# Designing a minibinder for a MarR family regulator

How do you grip a surface crowded with arginine? Each arginine offers a positive charge to pair with, a flat guanidinium group to stack against and a flexible hydrocarbon stem to cover, while water competes for every polar atom. That is the problem posed by the helical site on our target, a MarR family transcriptional regulator from Actinomycetes.

Here is the target: MPEDPTPDEVGAALLASVGLLVRRVRQVRVEGGELSEPERSALKQLDRTGPATSSELARQAHITPQAMGATLSALQAAGLIQRRPDSQDGRRKVLSLTDAGARDLQEKRSARTDLLARALAEAFTQDELTHLAAAAPLIRRLAENI

And here is our starting minibinder, 76 residues long: SDNEVVSKEDLKEASKEVIEEYKEETGYKLHEEDLRVLKPAFKNEYRYARQQGANRKIFKKWIYSLIMGVVWVMDL

The predicted pose of the binder on its target:
């Protein structure tokens, strides 16, 4: 007769397995893109918060303005962002996503979602899917009680 | 009502409210791809909420937490 799992055993198992899952999901982004990590990060930041100056982006990324300048130039050359004067202060330059930049981010996000759903459909039984679906709210609850 | 177990209509309305609350609180704009992940996750959480007898207010707190998780994972 198997013994009931202890809180220590459950916590360790979840930490290890959830950590692995998150790392694998993040790996899909790296494998699917030709953008460097700083380039992808800057693109995401513009997507999330809207137009920003190079100085603002550099501060958020914790890098020098010169390093951010190189990153932004590469993104602009790739057609993923555009630079223009701020409508409120014409001497201030802001970066924003182009349509191509937005599509690139969308494609990467779709790849993650599709890969996860495919893995579940191909490698798991219906009973296992039911167990995982039931576990998801419990994991959310665990996170809220730490 | 606030004291009744979350309903199917509450799922729809609470989901929209929480997405807007997240945008207002954080300034973060959720994309269509984020919503494609969030909606099935909210539906699964709704099923759990029904089993637990959770009301609309409690359900909203739970799905707000799910947004934070998805945003972090998809952003990384």
């Amino acid at each position: 007769m198997p013994e009931d799992p202890t809180p220590d055993e459950v916590g360790a198992a979840l930490l290890a397995s959830v950590g692995l899952l998150v790392r694998r999901v993040r790996q899909v982004r790296v494998e699917g893109g030709e953008l460097s990590e700083p380039e992808r990060s800057a693109l995401k930041q513009l997507d999330r918060t809207g137009p920003a100056t190079s100085s603002e982006l550099a501060r958020q990324a914790h890098i020098t303005p010169q390093a951010m300048g190189a990153t932004l130039s590469a993104l602009q050359a790739a057609g993923l962002i555009q630079r223009r004067p701020d409508s409120q202060d014409g001497r201030r330059k802001v970066l924003s996503l182009t349509d191509a930049g937005a599509r690139d981010l969308q494609e990467k996000r779709s790849a993650r979602t599709d890969l996860l759903a495919r893995a579940l459909a191909e490698a798991f039984t219906q009973d296992e899917l039911t167990h995982l679906a039931a576990a998801a709210p419990l994991i959310r609850r665990l996170a809220e009680n730490i | 009502s606030d004291n009744e177990v979350v309903s199917k209509e509450d799922l729809k309305e609470a989901s929209k409210e929480v997405i807007e609350e997240y945008k207002e609180e954080t300034g973060y704009k959720l994309h269509e791809e984020d919503l494609r992940v969030l909606k099935p996750a909210f539906k699964n959480e709704y099923r759990y909420a029904r089993q637990q007898g959770a009301n609309r207010k409690i359900f909203k707190k739970w799905i707000y937490s799910l947004i934070m998780g998805v945003v972090w994972v998809m952003d990384l």

Every structure and outcome here is a computer prediction, and none is a measurement.

The binder meets the target with its second and third helices and the loop leading into helix 2. A script picks the mutations and applies them to the best design so far, which we call the incumbent. A variant's mutations carry forward only if it beats that incumbent.

## 1. S65E/D75S

We begin with two mutations in helix 3. The binder's S65 hydrogen-bonds to target E144, while its D75 rests against target K44 and bonds to it through the backbone.

This variant is expected to be a much weaker binder than the starting design. It has no reliable placement on the target. A glutamate near target E144 could be repelled, but we cannot separate that from the loss of the aspartate.

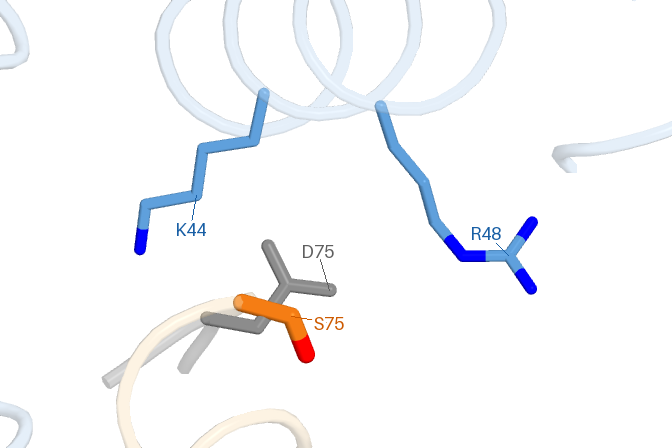
D75S is shown with the old side chain in gray, the new one in orange, and target K44 and R48 in blue. Each close-up shows one of several predicted models, with close polar atoms joined by dashes; only those that persist from model to model count as bonds in the text.

## 2. E45F

In helix 2, the binder's E45 lies against target P137 and R140, forming a salt bridge with the arginine.

With phenylalanine here, we expect a weaker binder. The ring touches target A136, P137 and R140, but the salt bridge disappears, and binder S65 and L66 lose their contacts too. The charge pair probably helps organize this patch.

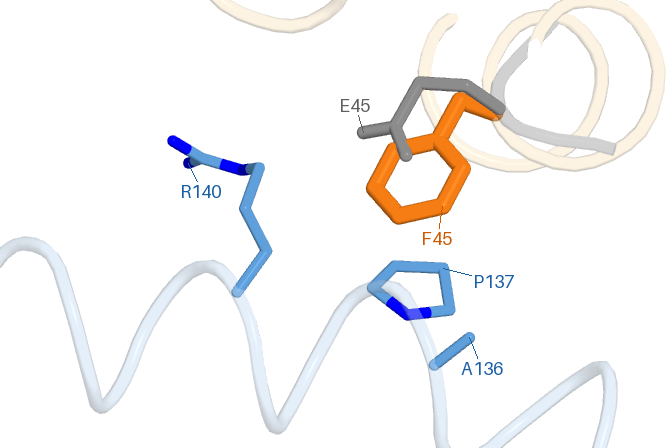
E45F appears with target A136, P137 and R140.

## 3. Y48A

One helical turn along, binder Y48 covers target P137 and L138 and hydrogen-bonds to target R141.

Trimming it to alanine is expected to give a weaker binder. The methyl group reaches only P137, and new hydrogen bonds elsewhere do not compensate. Tyrosine seems useful for combining a broad nonpolar face with a polar tip.

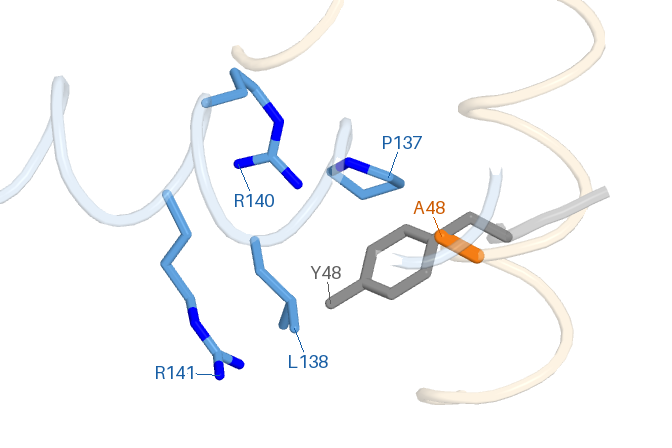
This view shows Y48A with target P137, L138, R140 and R141.

## 4. H31F/L66Y

The binder's loop residue H31 hydrogen-bonds to target D47 and touches both it and target R109. Over in helix 3, binder L66 leans on target R140.

The double mutant is expected to be a much stronger binder, and it becomes the incumbent. F31 gives up the hydrogen bond but lies against target D47, R48 and R109, while Y66 stays on R140. Nearby, binder Y28 gains contact with target T49, binder K29 makes a backbone-to-backbone hydrogen bond with target R48, and binder E33 forms a salt bridge with R109. The phenyl ring may seat the whole loop better, although this comparison cannot divide the credit between the mutations.

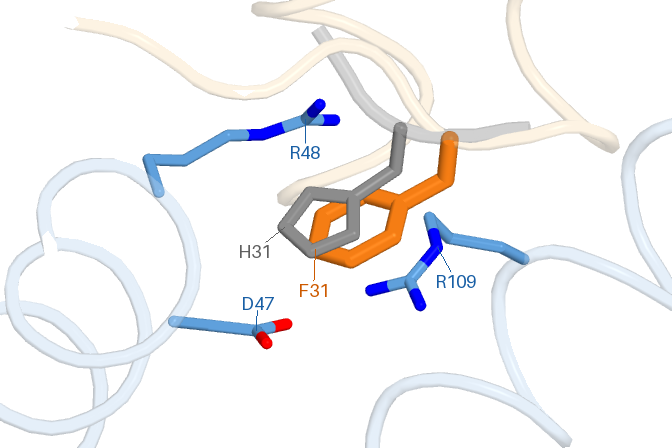
H31F is drawn among target D47, R48 and R109.

## 5. Y28D

With F31 and Y66 now in place, we turn to binder Y28, whose ring rests on target R48 and T49.

Aspartate in its place is expected to make a far weaker binder. D28 does form a salt bridge with R48, but the ring's packing is gone. An exposed ion pair, competing with water, apparently cannot replace that surface.

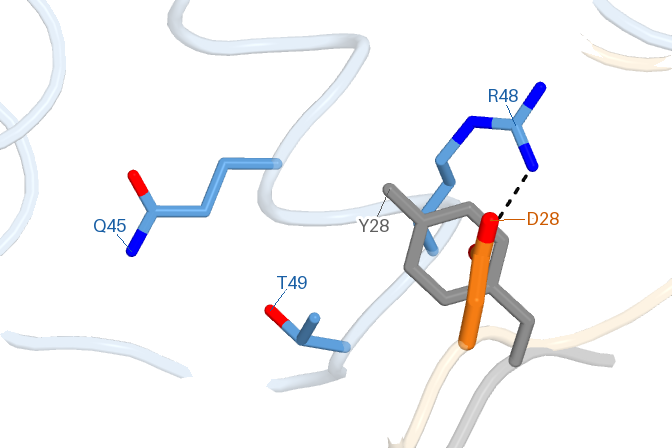
Target Q45, R48 and T49 accompany Y28D.

## 6. F31H/D34E

Here we restore histidine at binder position 31, where phenylalanine spans target D47, R48 and R109. We also lengthen binder D34, which in the incumbent forms a salt bridge with R48.

The prediction is a weaker binder. H31 hydrogen-bonds to D47 and R109, but E34 finds no stable partner and binder K29 loses its backbone bonds to R48. A looser hold on that arginine is a plausible cause, and either mutation could contribute.

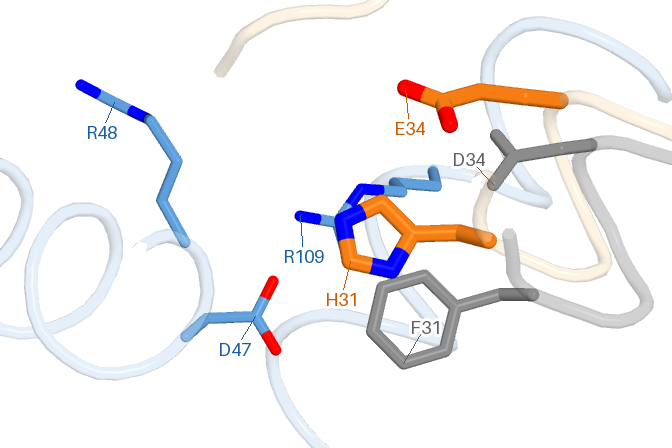
F31H and D34E are shown with target D47, R48 and R109.

## 7. D34E

Now take D34E alone. It adds a methylene to the binder acid that pairs with target R48.

This variant, too, is expected to be a weaker binder than the incumbent. E34 keeps the salt bridge, while contacts shift at the binder's C-terminus. Perhaps the longer chain costs more to hold still. Notice that we therefore cannot blame the previous result on histidine alone.

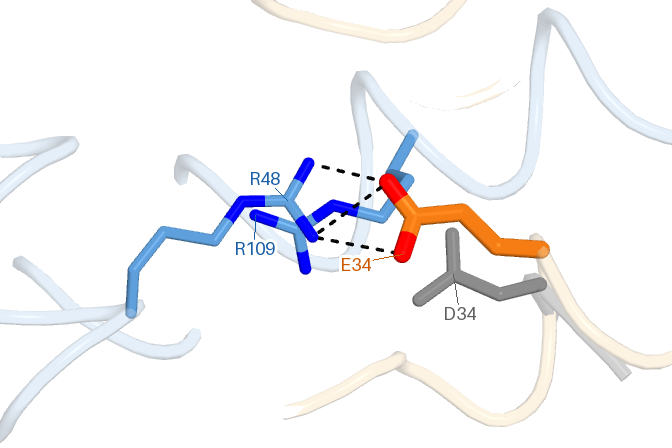
D34E appears beside target R48 and R109.

## 8. K29E

The binder's K29 holds target R48 through backbone hydrogen bonds. This mutation reverses the charge of its side chain.

We now expect a much weaker binder. E29 only grazes R48, although their charges are complementary. Glutamate has the same backbone atoms to offer, so the side chain presumably influences how the loop sits, possibly through repulsion from target D47.

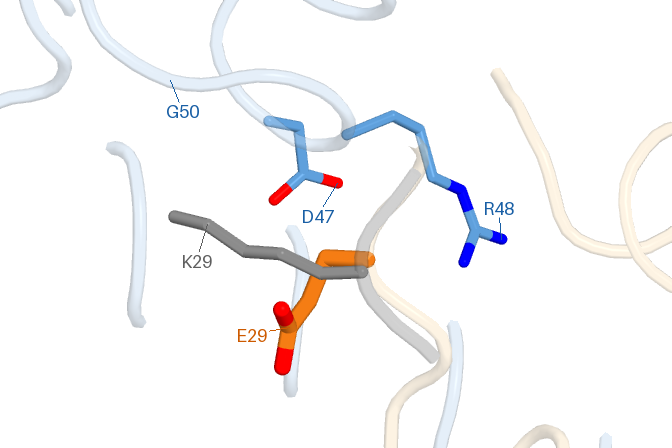
K29E is pictured with target D47, R48 and G50.

## 9. E33W/E45R

Two glutamates of binder helix 2 change together. E33 touches target Q106, R109 and S110, with a hydrogen bond to the glutamine and a salt bridge to the arginine. E45 pairs with target R140.

The result is expected to be a far weaker binder, and its position on the target is too uncertain to read contacts from. Removing both acids while putting a positive charge near R140 is a likely problem, but their separate costs are unknown.

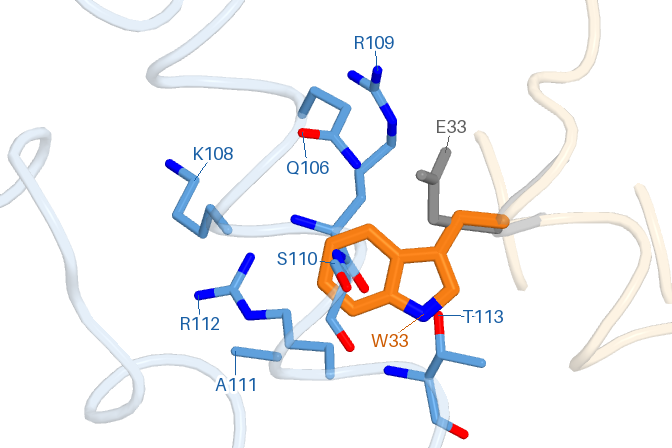
E33W, with the variant laid onto the earlier design's pose, is shown with target Q106, K108, R109, S110, A111, R112 and T113.

## 10. M74R

Near the end of helix 3, binder M74 nestles against target R109 and T113, and its backbone bonds to target R112.

Arginine here is expected to yield a much weaker binder. No dependable bound arrangement emerges. Methionine is flexible and neutral, so it can lie along an arginine's stem, whereas another positive charge is probably unwelcome there.

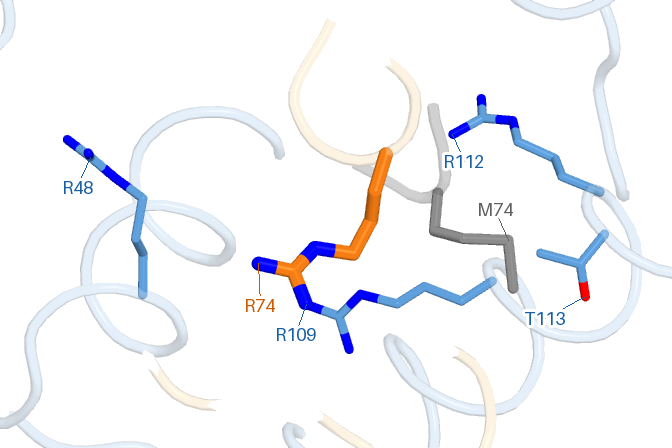
M74R is drawn with target R48, R109, R112 and T113.

## 11. F31L

Back in the loop, binder F31 contacts target D47, R48 and R109. Leucine keeps the position hydrophobic but exchanges a flat ring for a branched chain.

A much weaker binder is the expectation. L31 still touches D47 and R48 but misses R109, and binder E33 loses its salt bridge to that arginine. This suggests that the ring's reach and flat face matter beyond hydrophobicity alone.

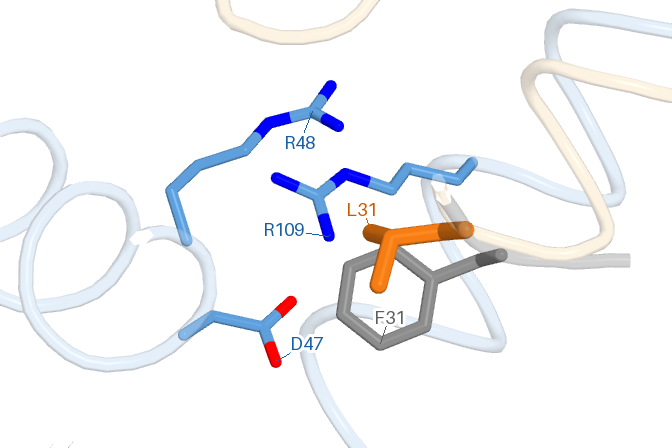
Target D47, R48 and R109 are shown around F31L.

## 12. D75E

In the incumbent, binder D75 touches target K44, bonds to it through the backbone and forms a salt bridge with target R48.

Lengthening it to glutamate is expected to produce a weaker binder. The salt bridge moves to K44, and neighboring binder L76 shifts from target R26 to target R40. The shorter acid may better suit R48 and the placement of the tail.

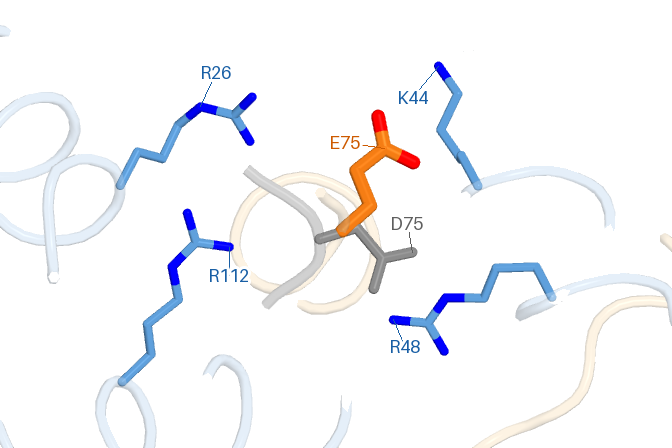
D75E appears with target R26, K44, R48 and R112.

## 13. Y48T/D75S

Two small hydroxyl side chains come in. One replaces binder Y48, which meets target P137, L138 and R141. The other replaces binder D75, which engages target K44 and R48.

Together they are expected to make a far weaker binder. T48 retains only P137, and S75 offers R48 a hydrogen bond in place of a salt bridge. Both losses may count, and the first echoes what we saw with alanine.

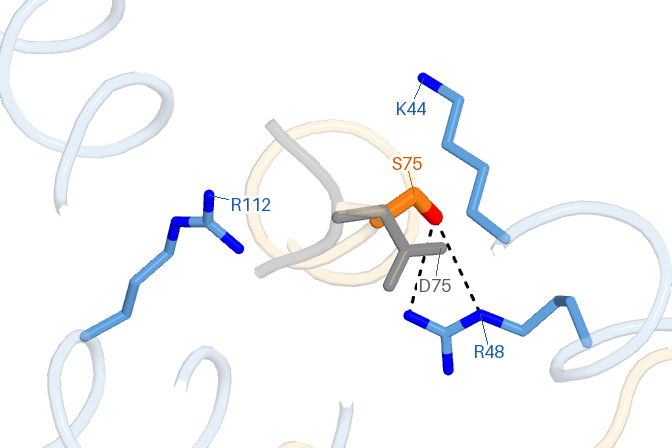
D75S is shown beside target K44, R48 and R112.

## 14. E33D/D34R

At the start of helix 2, we shorten binder E33, which reaches target Q106, R109 and S110. We also reverse the charge of binder D34, a partner of target R48.

This variant is expected to be a much weaker binder. D33 keeps the R109 salt bridge but loses Q106 and S110. R34 puts positive charge close to R109, and the loop's backbone bonds to R48 vanish. Repulsion and shorter reach could both be at work.

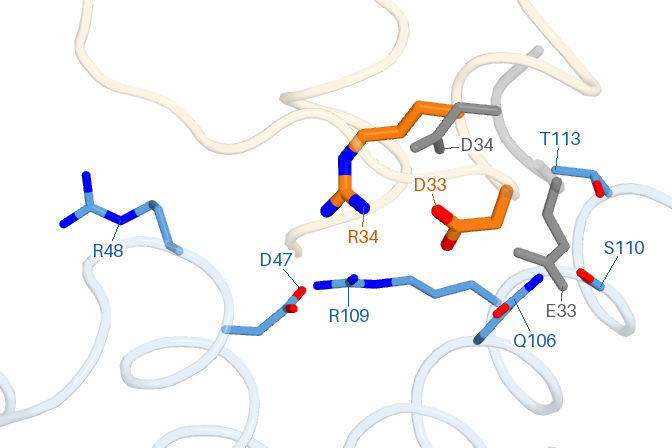
E33D and D34R appear with target D47, R48, Q106, R109, S110 and T113.

## 15. F31D

Binder F31 lies against an acid, target D47, and the arginines R48 and R109 of the target. What does aspartate do there?

It is expected to give a far weaker binder. D31 forms a salt bridge with R109 but sits near the like charge of D47, and binder E33 loses its own bridge to R109. We seem merely to trade ion pairs while giving up the ring.

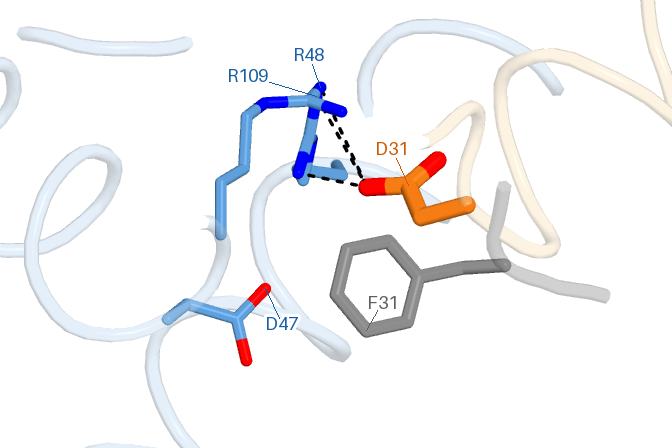
This view shows F31D with target D47, R48 and R109.

## 16. D75N/L76Y

These mutations alter the binder's tail. D75 engages target K44 and R48, while L76 rests on target R26 and makes backbone hydrogen bonds to target K108 and R112.

We expect a much weaker binder from this pair. N75 hydrogen-bonds to target R109, and Y76 lies on and hydrogen-bonds to R48, with its backbone bonding to R26 and K44. Meanwhile, binder K29 lets go of R48. The rearranged tail may compete with the loop for that arginine, though neither mutation is tested alone.

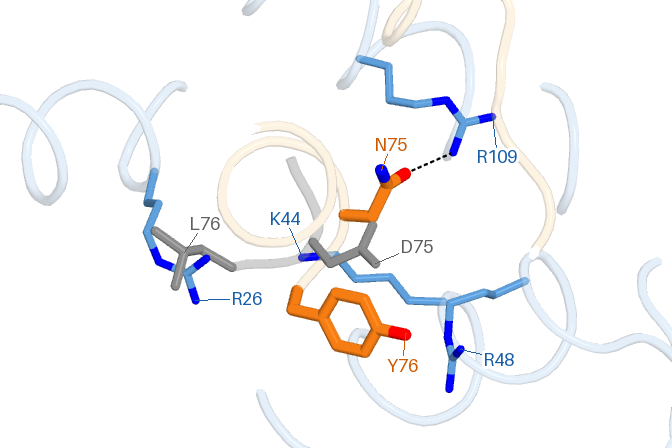
L76Y and D75N are shown with target R26, K44, R48 and R109, with the old binder laid onto the new pose.

## 17. G27K

The binder's loop residue G27 only brushes target R48 and T49. Lysine gives it a long, positively charged side chain.

This variant is expected to be a stronger binder, and it takes over as the incumbent. K27 makes just as little contact, and binder D75 loses its backbone bond to target K44, so the contacts do not explain the gain. Replacing glycine might restrain the loop, but that is conjecture.

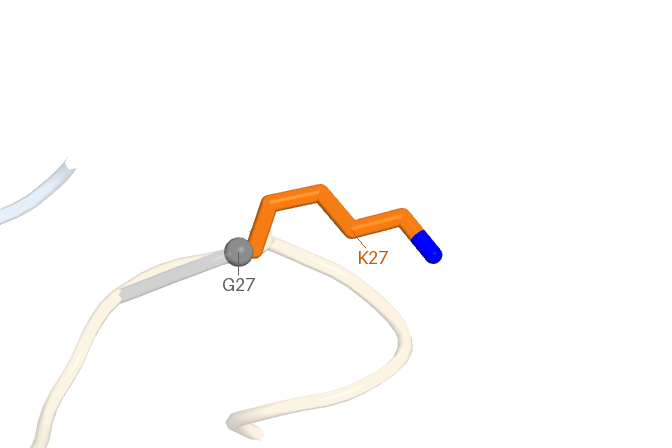
G27K is shown with no target residue close enough to be drawn.

## What this target asks of a binder

The best design overall carries G27K/H31F/L66Y and is expected to be a much stronger binder than the start, with a confidently predicted interface.

Here is its sequence: SDNEVVSKEDLKEASKEVIEEYKEETKYKLFEEDLRVLKPAFKNEYRYARQQGANRKIFKKWIYSYIMGVVWVMDL

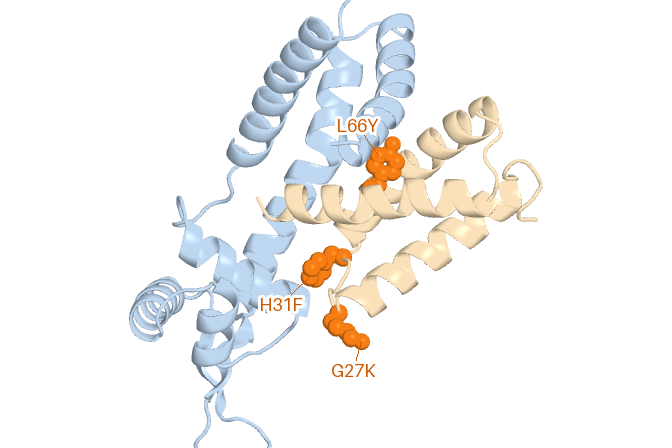
The whole final complex has the target in pale blue, the binder in pale orange and the side chains that differ from the start as orange spheres.

So how should we approach these arginines? Around target R48 and R109, the predictions favor aromatic rings working alongside well-placed acids. On the binder, that means tyrosine at 28, phenylalanine at 31, glutamate at 33 and the shorter aspartate at 34 and 75. They also favor keeping K29, whose backbone holds the target's R48, and the neutral M74. Lysine is preferred to glycine at 27, for reasons that remain unclear.

At the patch running from target P137 to E144, the predictions favor an acid at binder position 45 and a large side chain, tyrosine, at 48. The best design also has S65 and Y66 there, and L76 in its tail, though their individual contributions are untested.

What the predictions discourage is shrinking the rings at 28, 31 and 48, lengthening those aspartates, or pushing positive charge in among the target's arginines. They also warn against adding acids simply because the site is basic: at binder positions 28, 29 and 31, an acid is expected to make a much weaker binder, even where it forms a new salt bridge.